Client: The target is the Wadjet protein JetD C-terminal domain-containing protein from Haemophilus.

Target sequence: MLGAGYGWQALAEAKWLNQCEIYYWGNLDTHGFAILDRLRRHFPHTISFLMDEETLLNYPYFWSKESKPKIENLTLLTEDELQLYLALQYHQFGKNVRLEQEFIPFSVVKSAIEKMTNSKNQEKK

Starting nanobody, numbered sequentially: QVQLVESGGGLVQPGRSLRLSCAASGYIDSKSIMAWYRQAPGKQRELVASILRVFPPNYADSVKGRFTISRDNGKNTVYLQMNSLKPEDTAVYYCNVPVPGYWGQGTQVTVSS

The two are predicted to dock like this:
């Protein structure tokens, strides 16, 4: 299940989602991580993809500025996700740097999804 | 569990310099952010400077041009060179590795005539 935005409250009562693998792909910015944190309040098993430092650094030509970055403490991120969130807040890549998900080529997204699917099939053995 | 130990604080006159050091007792991933925070009495703890690998360090506006953060990755040590100290720089200075959340005990810096 792929999504972006702040509309997750309506899905919070959908208990069937607890029986699904949930993958999240959002913008690489402080808002994207805040959405992931909120999603995990309802679905703790959510896995992010293409929201890592490698992805950010692969597309510097497409970096832009995030308006009104989040300053919240986020508690439901993994250590790697939190590290990147804080690096964005601390301006370690530049002031308010963001990479919008639309600038990542579809072939890269497709390959990432296939890799996660193949890894899950191998782990189920 | 990694322990962070700060040193180099003290009492100095305005305009003088101090160099703070923070030594980690164990491995700190080279990809980890290392930071200095400070807290003056009655105020909230504030970020002073942070460093991540080879990227340019980040500084609070109040210390830009006066303070320099640096990191010796081979020795798990981070430094804060504090030049042109002002009375408003008086605070307890803390070393921090935000992920997974290591904090030192702090070192007092007092800038007073």
């Amino acid at each position: 299940m792929l999504g972006a935005g702040y509309g997750w409250q309506a899905l919070a009562e959908a208990k069937w989602l607890n029986q699904c693998e949930i993958y999240y792909w959002g913008n690489l910015d402080t808002h994207g991580f805040a959405i992931l944190d909120r999603l995990r309040r309802h679905f703790p098993h959510t896995i992010s993809f293409l929201m890592d430092e490698e992805t950010l650094l692969n597309y510097p030509y497409f970096w832009s500025k995030e308006s009104k970055p989040k300053i919240e403490n986020l508690t439901l991120l993994t250590e790697d996700e939190l590290q990147l969130y804080l690096a964005l807040q601390y301006h370690q890549f530049g002031k308010n740097v963001r990479l919008e998900q639309e600038f990542i080529p579809f072939s890269v997204v497709k390959s990432a999804i296939e890799k996660m699917t193949n890894s899950k099939n191998q782990e189920k053995k | 569990q990694v322990q962070l130990v700060e040193s180099g604080g003290g009492l100095v006159q305005p305009g003088r310099s101090l160099r703070l050091s923070c030594a980690a007792s164990g491995y700190i991933d080279s990809k980890s952010i290392m930071a200095w925070y400070r807290q003056a009495p009655g105020k909230q703890r504030e970020l002073v400077a942070s460093i991540l690998r080879v990227f340019p360090p980040n500084y609070a506006d109040s210390v830009k041009g006066r303070f320099t953060i640096s990191r010796d990755n081979g020795k798990n040590t981070v430094y804060l060179q504090m030049n042109s100290l002002k009375p408003e720089d008086t605070a307890v200075y803390y070393c921090n590795v935000p992920v997974p959340g290591y904090w030192g005990q702090g070192t007092q810096v007092t800038v007073s005539s």

Consultant: Every structure and change in binding here is a computed prediction, with no measurement to confirm it.

Client: The first round is Ile33→Ser + Leu52→Val + Pro98→Arg. The binder's Ile33 touches target Gln83, Leu86, Ala87 and Tyr90, its Leu52 meets Gln92 and Phe93, and its Pro98 rests on Tyr90. Quick sanity check: gain, loss, or wash?

Consultant: A large predicted loss, with no reliable binding pose. Trimming two hydrophobic side chains while adding a long, charged one may disrupt the fit. The starting design remains our baseline.

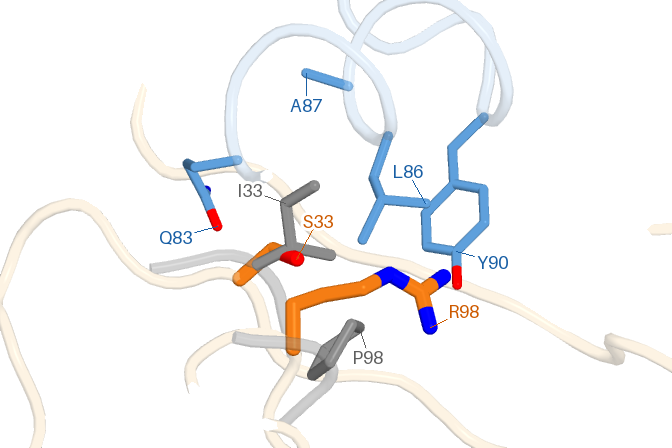
Pro98→Arg and Ile33→Ser near target Gln83, Leu86, Ala87 and Tyr90, with old side chains gray, new ones orange and target residues blue. Only one of the repeated predictions is pictured each time, with dashes for its possible hydrogen bonds; only those that persist from model to model count as bonds in the text.

Client: I'm curious whether Ile33→His + Ser50→Asn + Pro98→Leu holds the target more firmly. All three original residues touch target Tyr90, and Ser50 also hydrogen-bonds to target Gln92.

Consultant: No, far less firmly in the prediction, and the pose is uncertain. Three bulkier side chains might crowd the tyrosine.

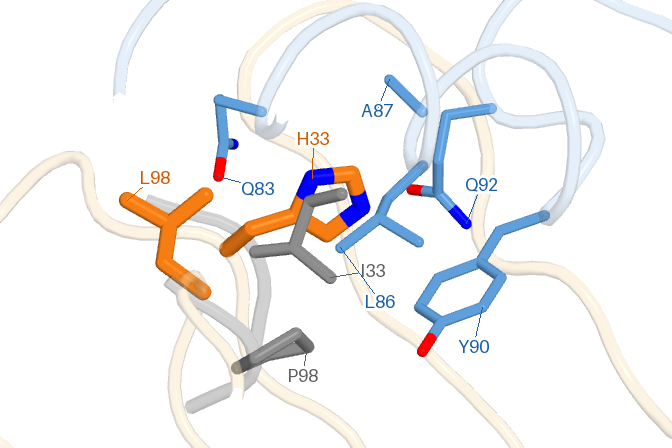
Ile33→His and Pro98→Leu beside target Leu86, Tyr90 and Gln92.

Client: Weaker or stronger with only Pro98→Arg, replacing that proline against target Tyr90?

Consultant: Much weaker, as modelled, with no dependable pose. With these neighbours, arginine may lack room, or the CDR3 loop may miss proline's rigidity.

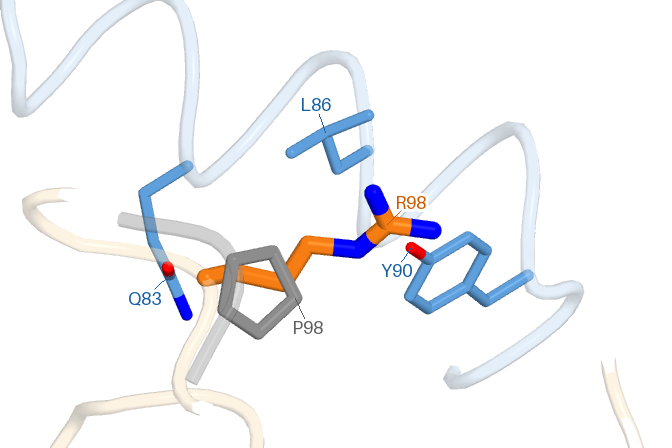
Pro98→Arg near target Gln83, Leu86 and Tyr90.

Client: Assess whether Ser50→Phe + Pro56→Tyr damages binding. Ser50 contacts target Tyr90 and Gln92, while Pro56 only grazes Gln92.

Consultant: It does; predicted binding suffers badly and no clear pose emerges. An aromatic ring may not fit in the serine's space, though either mutation could be responsible.

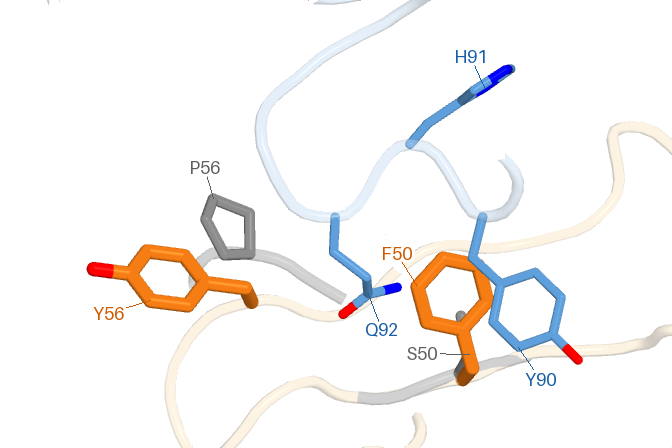
Ser50→Phe and Pro56→Tyr beside target Tyr90, His91 and Gln92.

Client: If Ile33→Ser + Pro98→Arg + Val99→Pro goes in, is the complex more or less stable? Ile33 and Pro98 both meet target Tyr90, and Val99 lies against target Glu79, Leu82 and Gln83.

Consultant: More stable, by prediction, so this becomes the baseline. Ser33 and Arg98 touch Tyr90, and Pro99 sits on target Leu86. The interface rearranges: binder Lys31 gains a salt bridge to Glu79 and binder Ala35 reaches Tyr90, while the hydrogen bonds from binder Tyr37 and Ser50 disappear. Ser33 and Arg98 also feature in the first round, so Pro99 may shape the loop to accommodate them, although its effect isn't isolated.

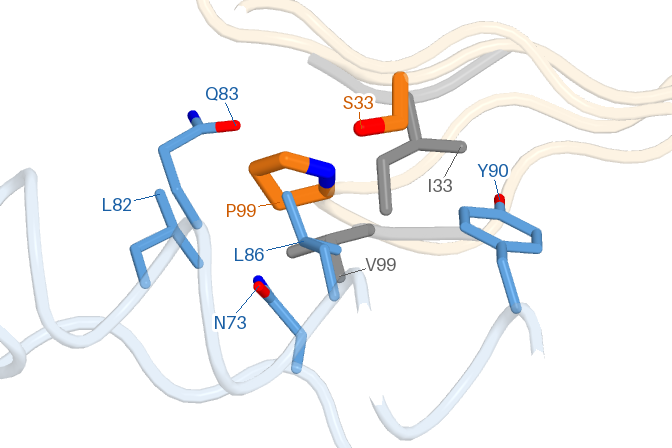
Ile33→Ser and Val99→Pro near target Leu82, Gln83, Leu86 and Tyr90.

Client: Does Leu52→Phe + Arg98→Tyr + Pro99→Val make the association less stable? Leu52 now covers target Leu86, Ala87 and Tyr90, with Arg98 on Tyr90 and Pro99 on Leu86.

Consultant: Yes, the computed association is far less stable, with no trustworthy pose. Undoing the new CDR3 arrangement is one possible cause, but the three effects can't be separated.

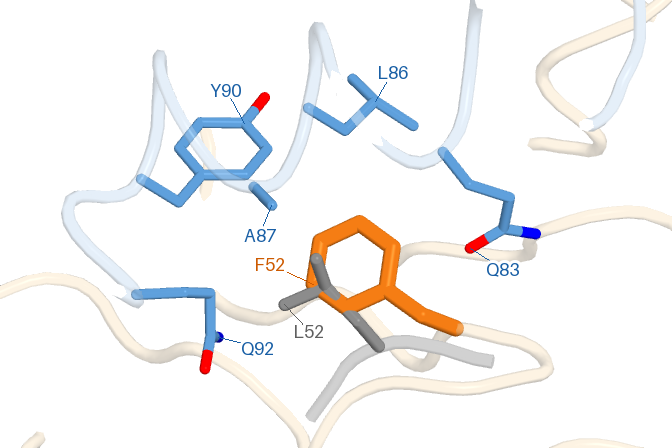
Leu52→Phe beside target Leu86, Ala87, Tyr90 and Gln92.

Client: Gain, loss, or wash for Ser50→His + Asn96→Tyr + Pro100→Thr? Ser50 touches target Tyr90, Asn96 hydrogen-bonds to it, and Pro100 rests on target Asn73.

Consultant: A heavy predicted loss, leaving the pose unresolved. Two added rings could crowd Tyr90 and displace its hydrogen-bond partner.

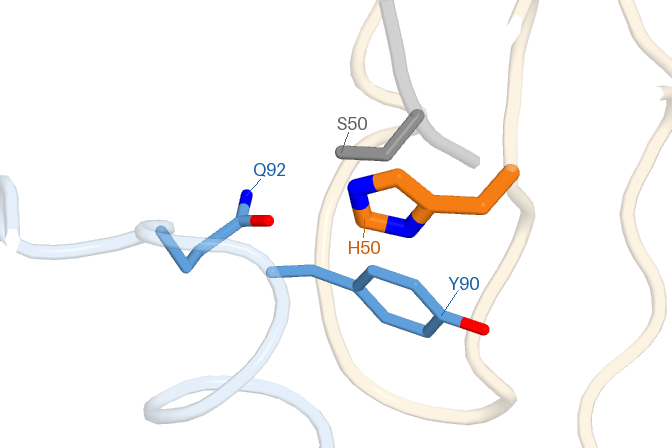
Ser50→His near target Tyr90 and Gln92.

Client: I'd appreciate your insight on Leu52→Ile + Phe55→Gly + Asn96→Leu. Leu52 and Asn96 both engage target Tyr90, and Phe55 spans target Glu53, Gln83, Ala87, Gln92 and Phe93. Is the target held more firmly?

Consultant: No, the expected hold is much looser, without a credible pose. Glycine removes a broad contact surface and leucine's side chain can't hydrogen-bond, and either could matter.

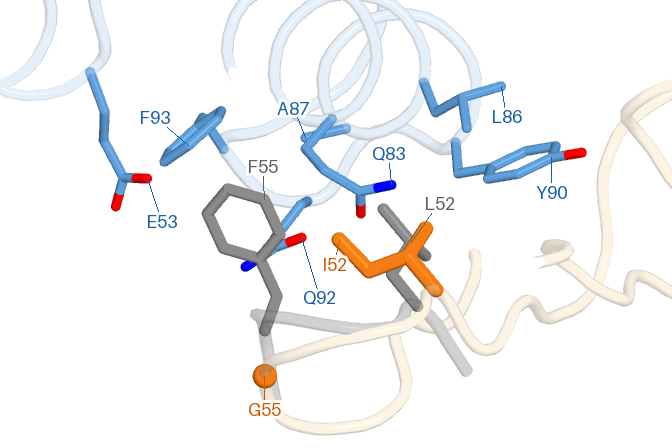
Leu52→Ile and Phe55→Gly near target Glu53, Ala87, Tyr90 and Phe93.

Client: Weaker or stronger: the binder with Pro100→Asp, where the proline meets target Asn73?

Consultant: Weaker, in the model. Asp100 makes no lasting target contact, and binder Leu47 loses target His91. A new hydrogen bond from binder Ser33 to Tyr90 apparently can't compensate. Proline probably supplies both contact and loop stiffness.

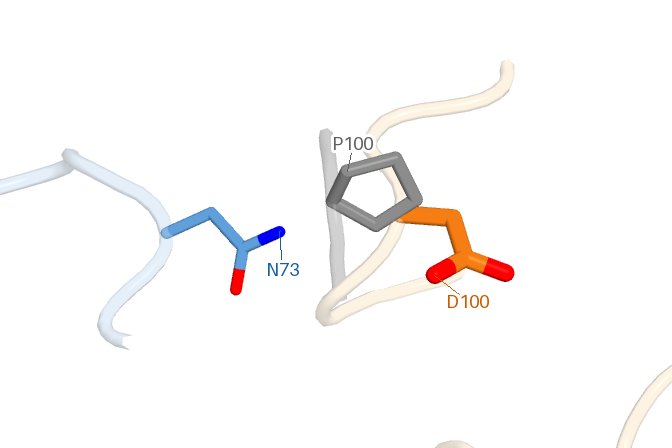
Pro100→Asp beside target Asn73.

Client: Assess whether Ser50→Gly + Asn58→Ser + Arg98→Trp harms binding. Ser50 and Arg98 touch target Tyr90. Asn58 hydrogen-bonds to the target backbone at Tyr90 and His91 and leans on Gln92.

Consultant: It does, severely, in the prediction, and no pose is convincing. Serine may be too short for those backbone bonds, or tryptophan too wide for the arginine's place.

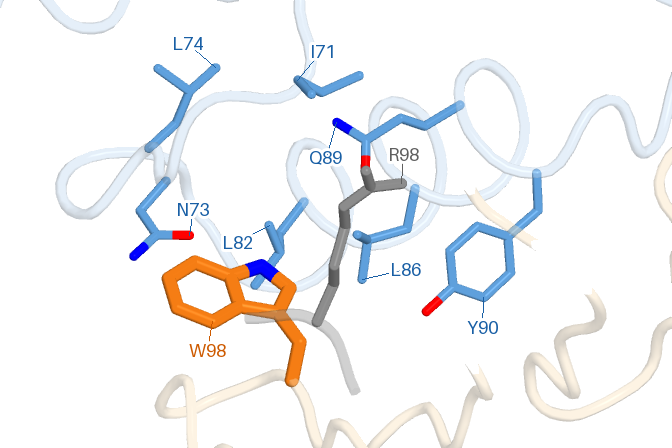
Arg98→Trp near target Ile71, Leu86, Gln89 and Tyr90.

Client: Is the complex more or less stable with Arg53→Thr + Pro100→His? Binder Arg53 forms a salt bridge with target Glu79, and Pro100 contacts target Asn73.

Consultant: Far less stable, as computed, with the pose in doubt. Threonine can't keep the charge pairing, and losing the proline may add to the cost.

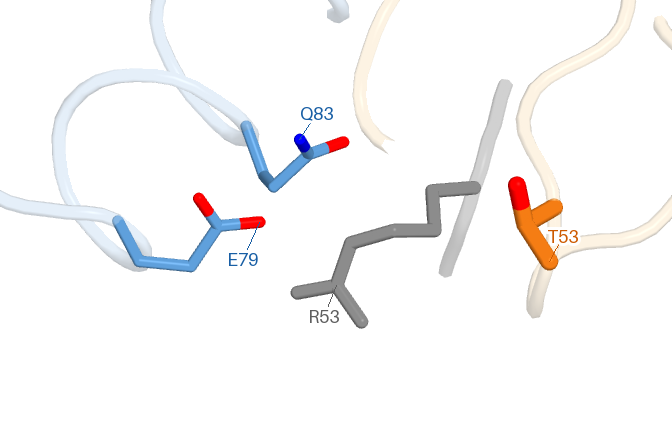
Arg53→Thr near target Glu79 and Gln83.

Client: Does Arg53→Tyr alone, at that bridge to target Glu79, destabilize the association?

Consultant: Yes, predicted stability falls sharply, and no reliable pose remains. Tyrosine offers bulk without charge, which suggests the glutamate needs a positive partner.

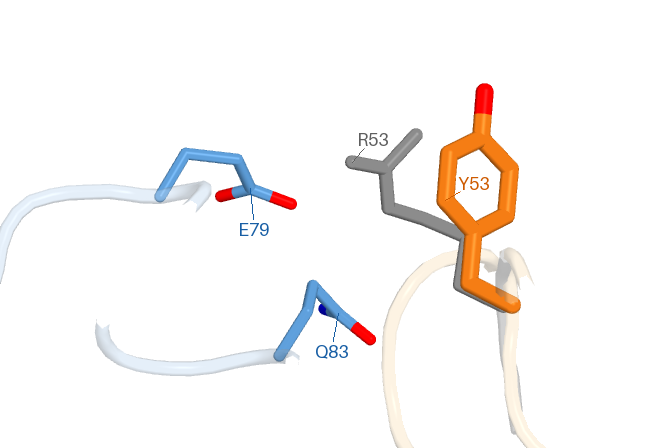
Arg53→Tyr beside target Glu79 and Gln83.

Client: Quick check on Ser33→Ile + Arg98→Asn + Pro99→Val, where the first two residues touch target Tyr90 and the third Leu86. Gain, loss, or wash?

Consultant: A large modelled loss, with no settled pose. Positions 33 and 99 revert to their starting residues without Pro98 returning, so these three positions may work as a set.

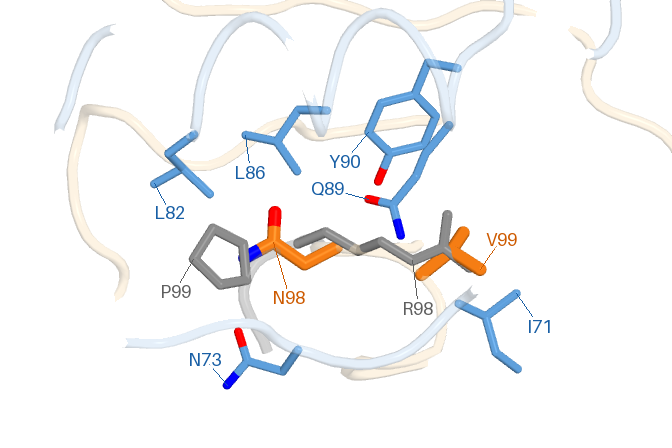
Pro99→Val and Arg98→Asn near target Ile71, Leu86 and Tyr90.

Client: I'm curious about Leu52→Val, shortening the side chain over target Leu86, Ala87 and Tyr90. Does it bind more firmly?

Consultant: No, about as firmly, by prediction. Valine keeps the same partners, so a smaller hydrophobic residue seems sufficient. The baseline retains leucine.

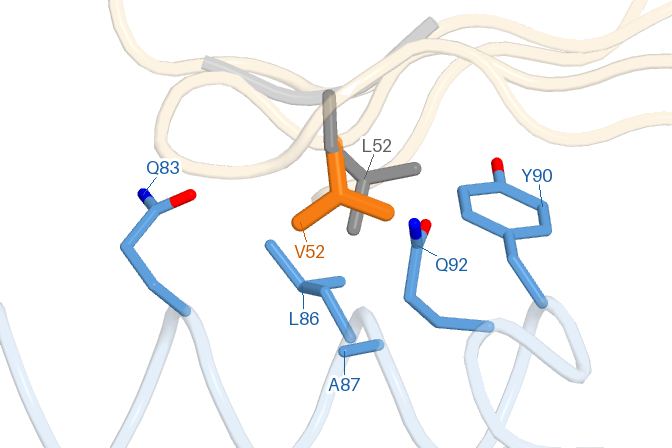
Leu52→Val beside target Leu86, Ala87 and Tyr90.

Client: Weaker or stronger with Ser50→Gln, where the serine sits against target Tyr90?

Consultant: Predicted to be much weaker, with no clear pose. This single mutation suggests that space is tight, consistent with the earlier combinations containing asparagine, phenylalanine or histidine here.

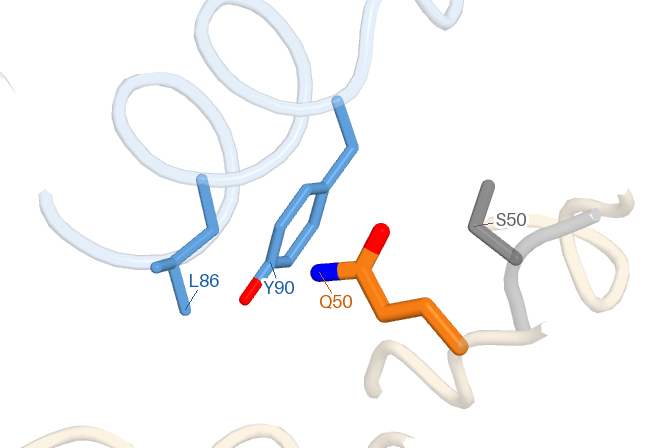
Ser50→Gln near target Leu86 and Tyr90.

Client: Assess whether Gly101→Asp damages binding. The glycine has no persistent contact with the target.

Consultant: It doesn't; predicted binding improves, and Asp101 joins the baseline. It makes no lasting target contact either, so the contacts don't explain the gain.

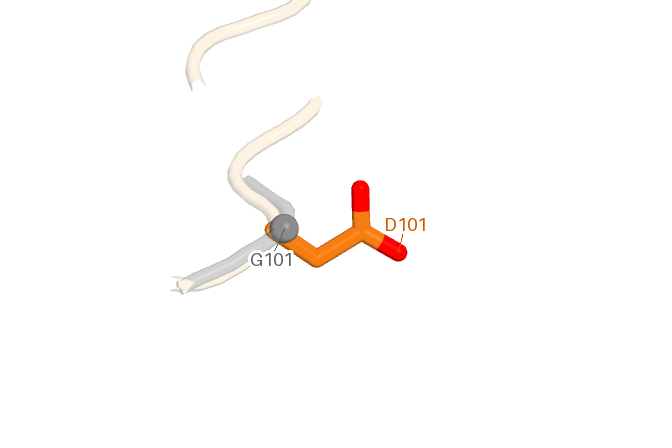
Gly101→Asp, with no target residue close enough to be drawn.

Client: If Phe55→Thr replaces the ring spanning target Glu53, Gln83, Ala87, Gln92 and Phe93, is the complex more or less stable?

Consultant: Much less stable, as modelled. Threonine touches and hydrogen-bonds to Gln92 but gives up the other partners, and binder Pro56 loses its backbone hydrogen bond to Gln92. A small polar group apparently can't replace the ring's broad coverage.

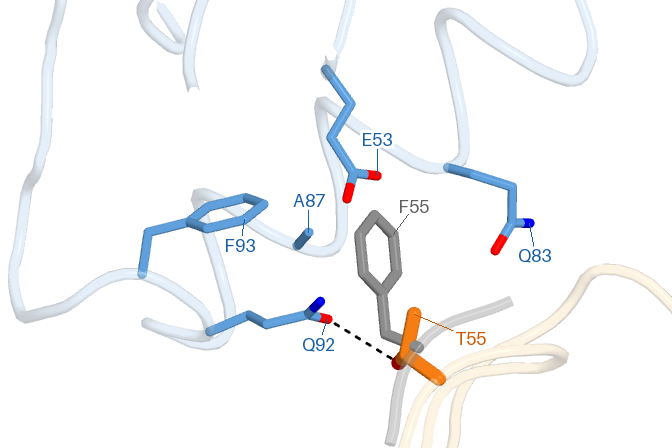
Phe55→Thr near target Glu53, Gln83, Ala87, Gln92 and Phe93.

Client: Does Asn58→Arg + Arg98→Asn make the association less stable? Asn58 bonds to the target backbone at Tyr90 and His91, and Arg98 lies against Tyr90.

Consultant: Yes, far less stable in the prediction, with no dependable pose. The swap preserves overall charge, so side-chain length and placement probably matter at one or both sites.

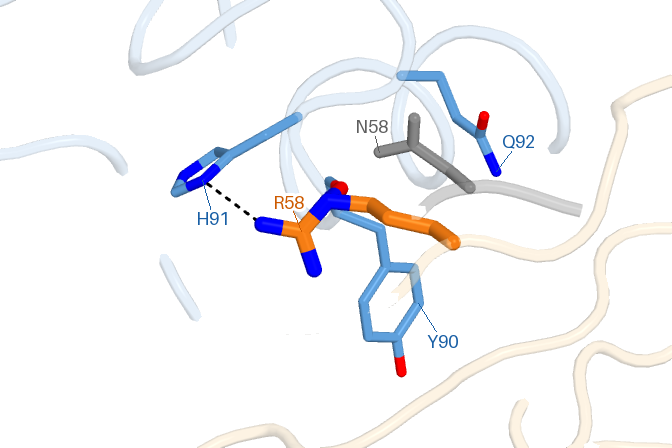
Asn58→Arg beside target Tyr90, His91 and Gln92.

Client: Gain, loss, or wash for Ser50→Ala + Leu52→Phe? Ser50 touches target Tyr90, and Leu52 covers Leu86, Ala87 and Tyr90.

Consultant: A predicted gain, and both enter the baseline. Ala50 stays on Tyr90, while Phe52 keeps Ala87 and Tyr90 and trades Leu86 for Gln92. Binder Phe55 also reaches target Leu84, and binder Arg98 reaches target Ile71. Serine's hydroxyl no longer has a target partner, so alanine may suit the spot while the ring packs alongside, but neither earns the credit alone. The earlier loss involving Phe52 may therefore reflect the accompanying CDR3 mutations.

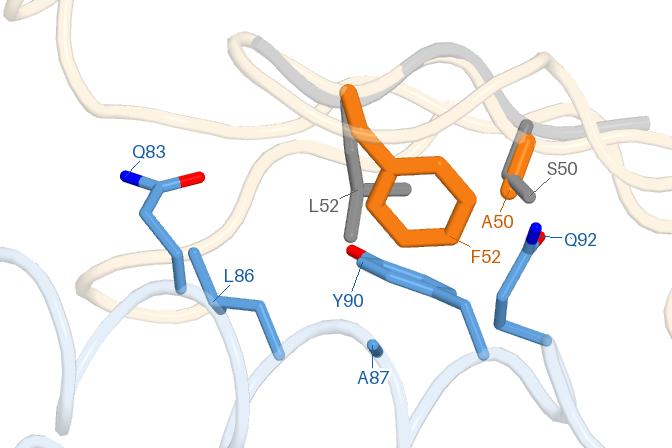
Leu52→Phe and Ser50→Ala near target Leu86, Ala87, Tyr90 and Gln92.

Client: Which design is best overall?

Consultant: That last one, with a confidently modelled interface and far better predicted binding than the start. It carries Ile33→Ser + Ser50→Ala + Leu52→Phe + Pro98→Arg + Val99→Pro + Gly101→Asp.

Final sequence: QVQLVESGGGLVQPGRSLRLSCAASGYIDSKSSMAWYRQAPGKQRELVAAIFRVFPPNYADSVKGRFTISRDNGKNTVYLQMNSLKPEDTAVYYCNVRPPDYWGQGTQVTVSS

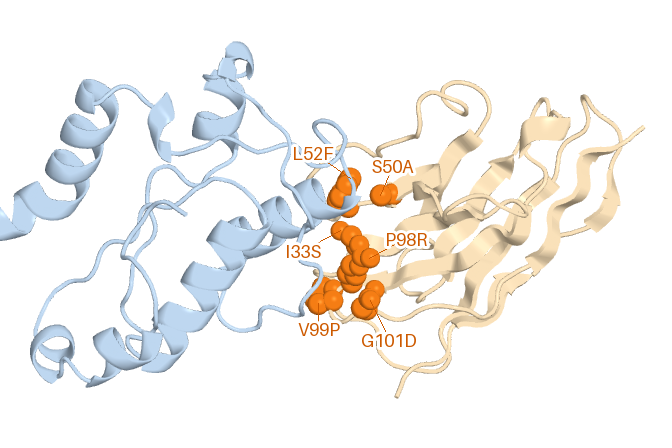
The final complex, with the target pale blue, the binder pale orange and side chains that differ from the start as orange spheres.

Client: What does this target want from a binder?

Consultant: The predictions favor a close fit around target Tyr90: small residues at binder positions 33 and 50, a hydrophobic one at 52, and Asn96 as a hydrogen-bond partner. Around that centre, they favor a broad aromatic ring at 55, a positive charge at 53 facing target Glu79, and Asn58 reaching the target backbone, though Asn58 and Asn96 are never varied alone. In CDR3, they favor Arg98 together with Ser33 and Pro99, then Pro100 against target Asn73, and Asp101 for reasons that remain unclear.

Avoid enlarging position 50, neutralizing 53, shrinking 55 or putting aspartate at 100. Judge positions 33, 98 and 99 together, because the same arginine can accompany a predicted loss or gain depending on its neighbours.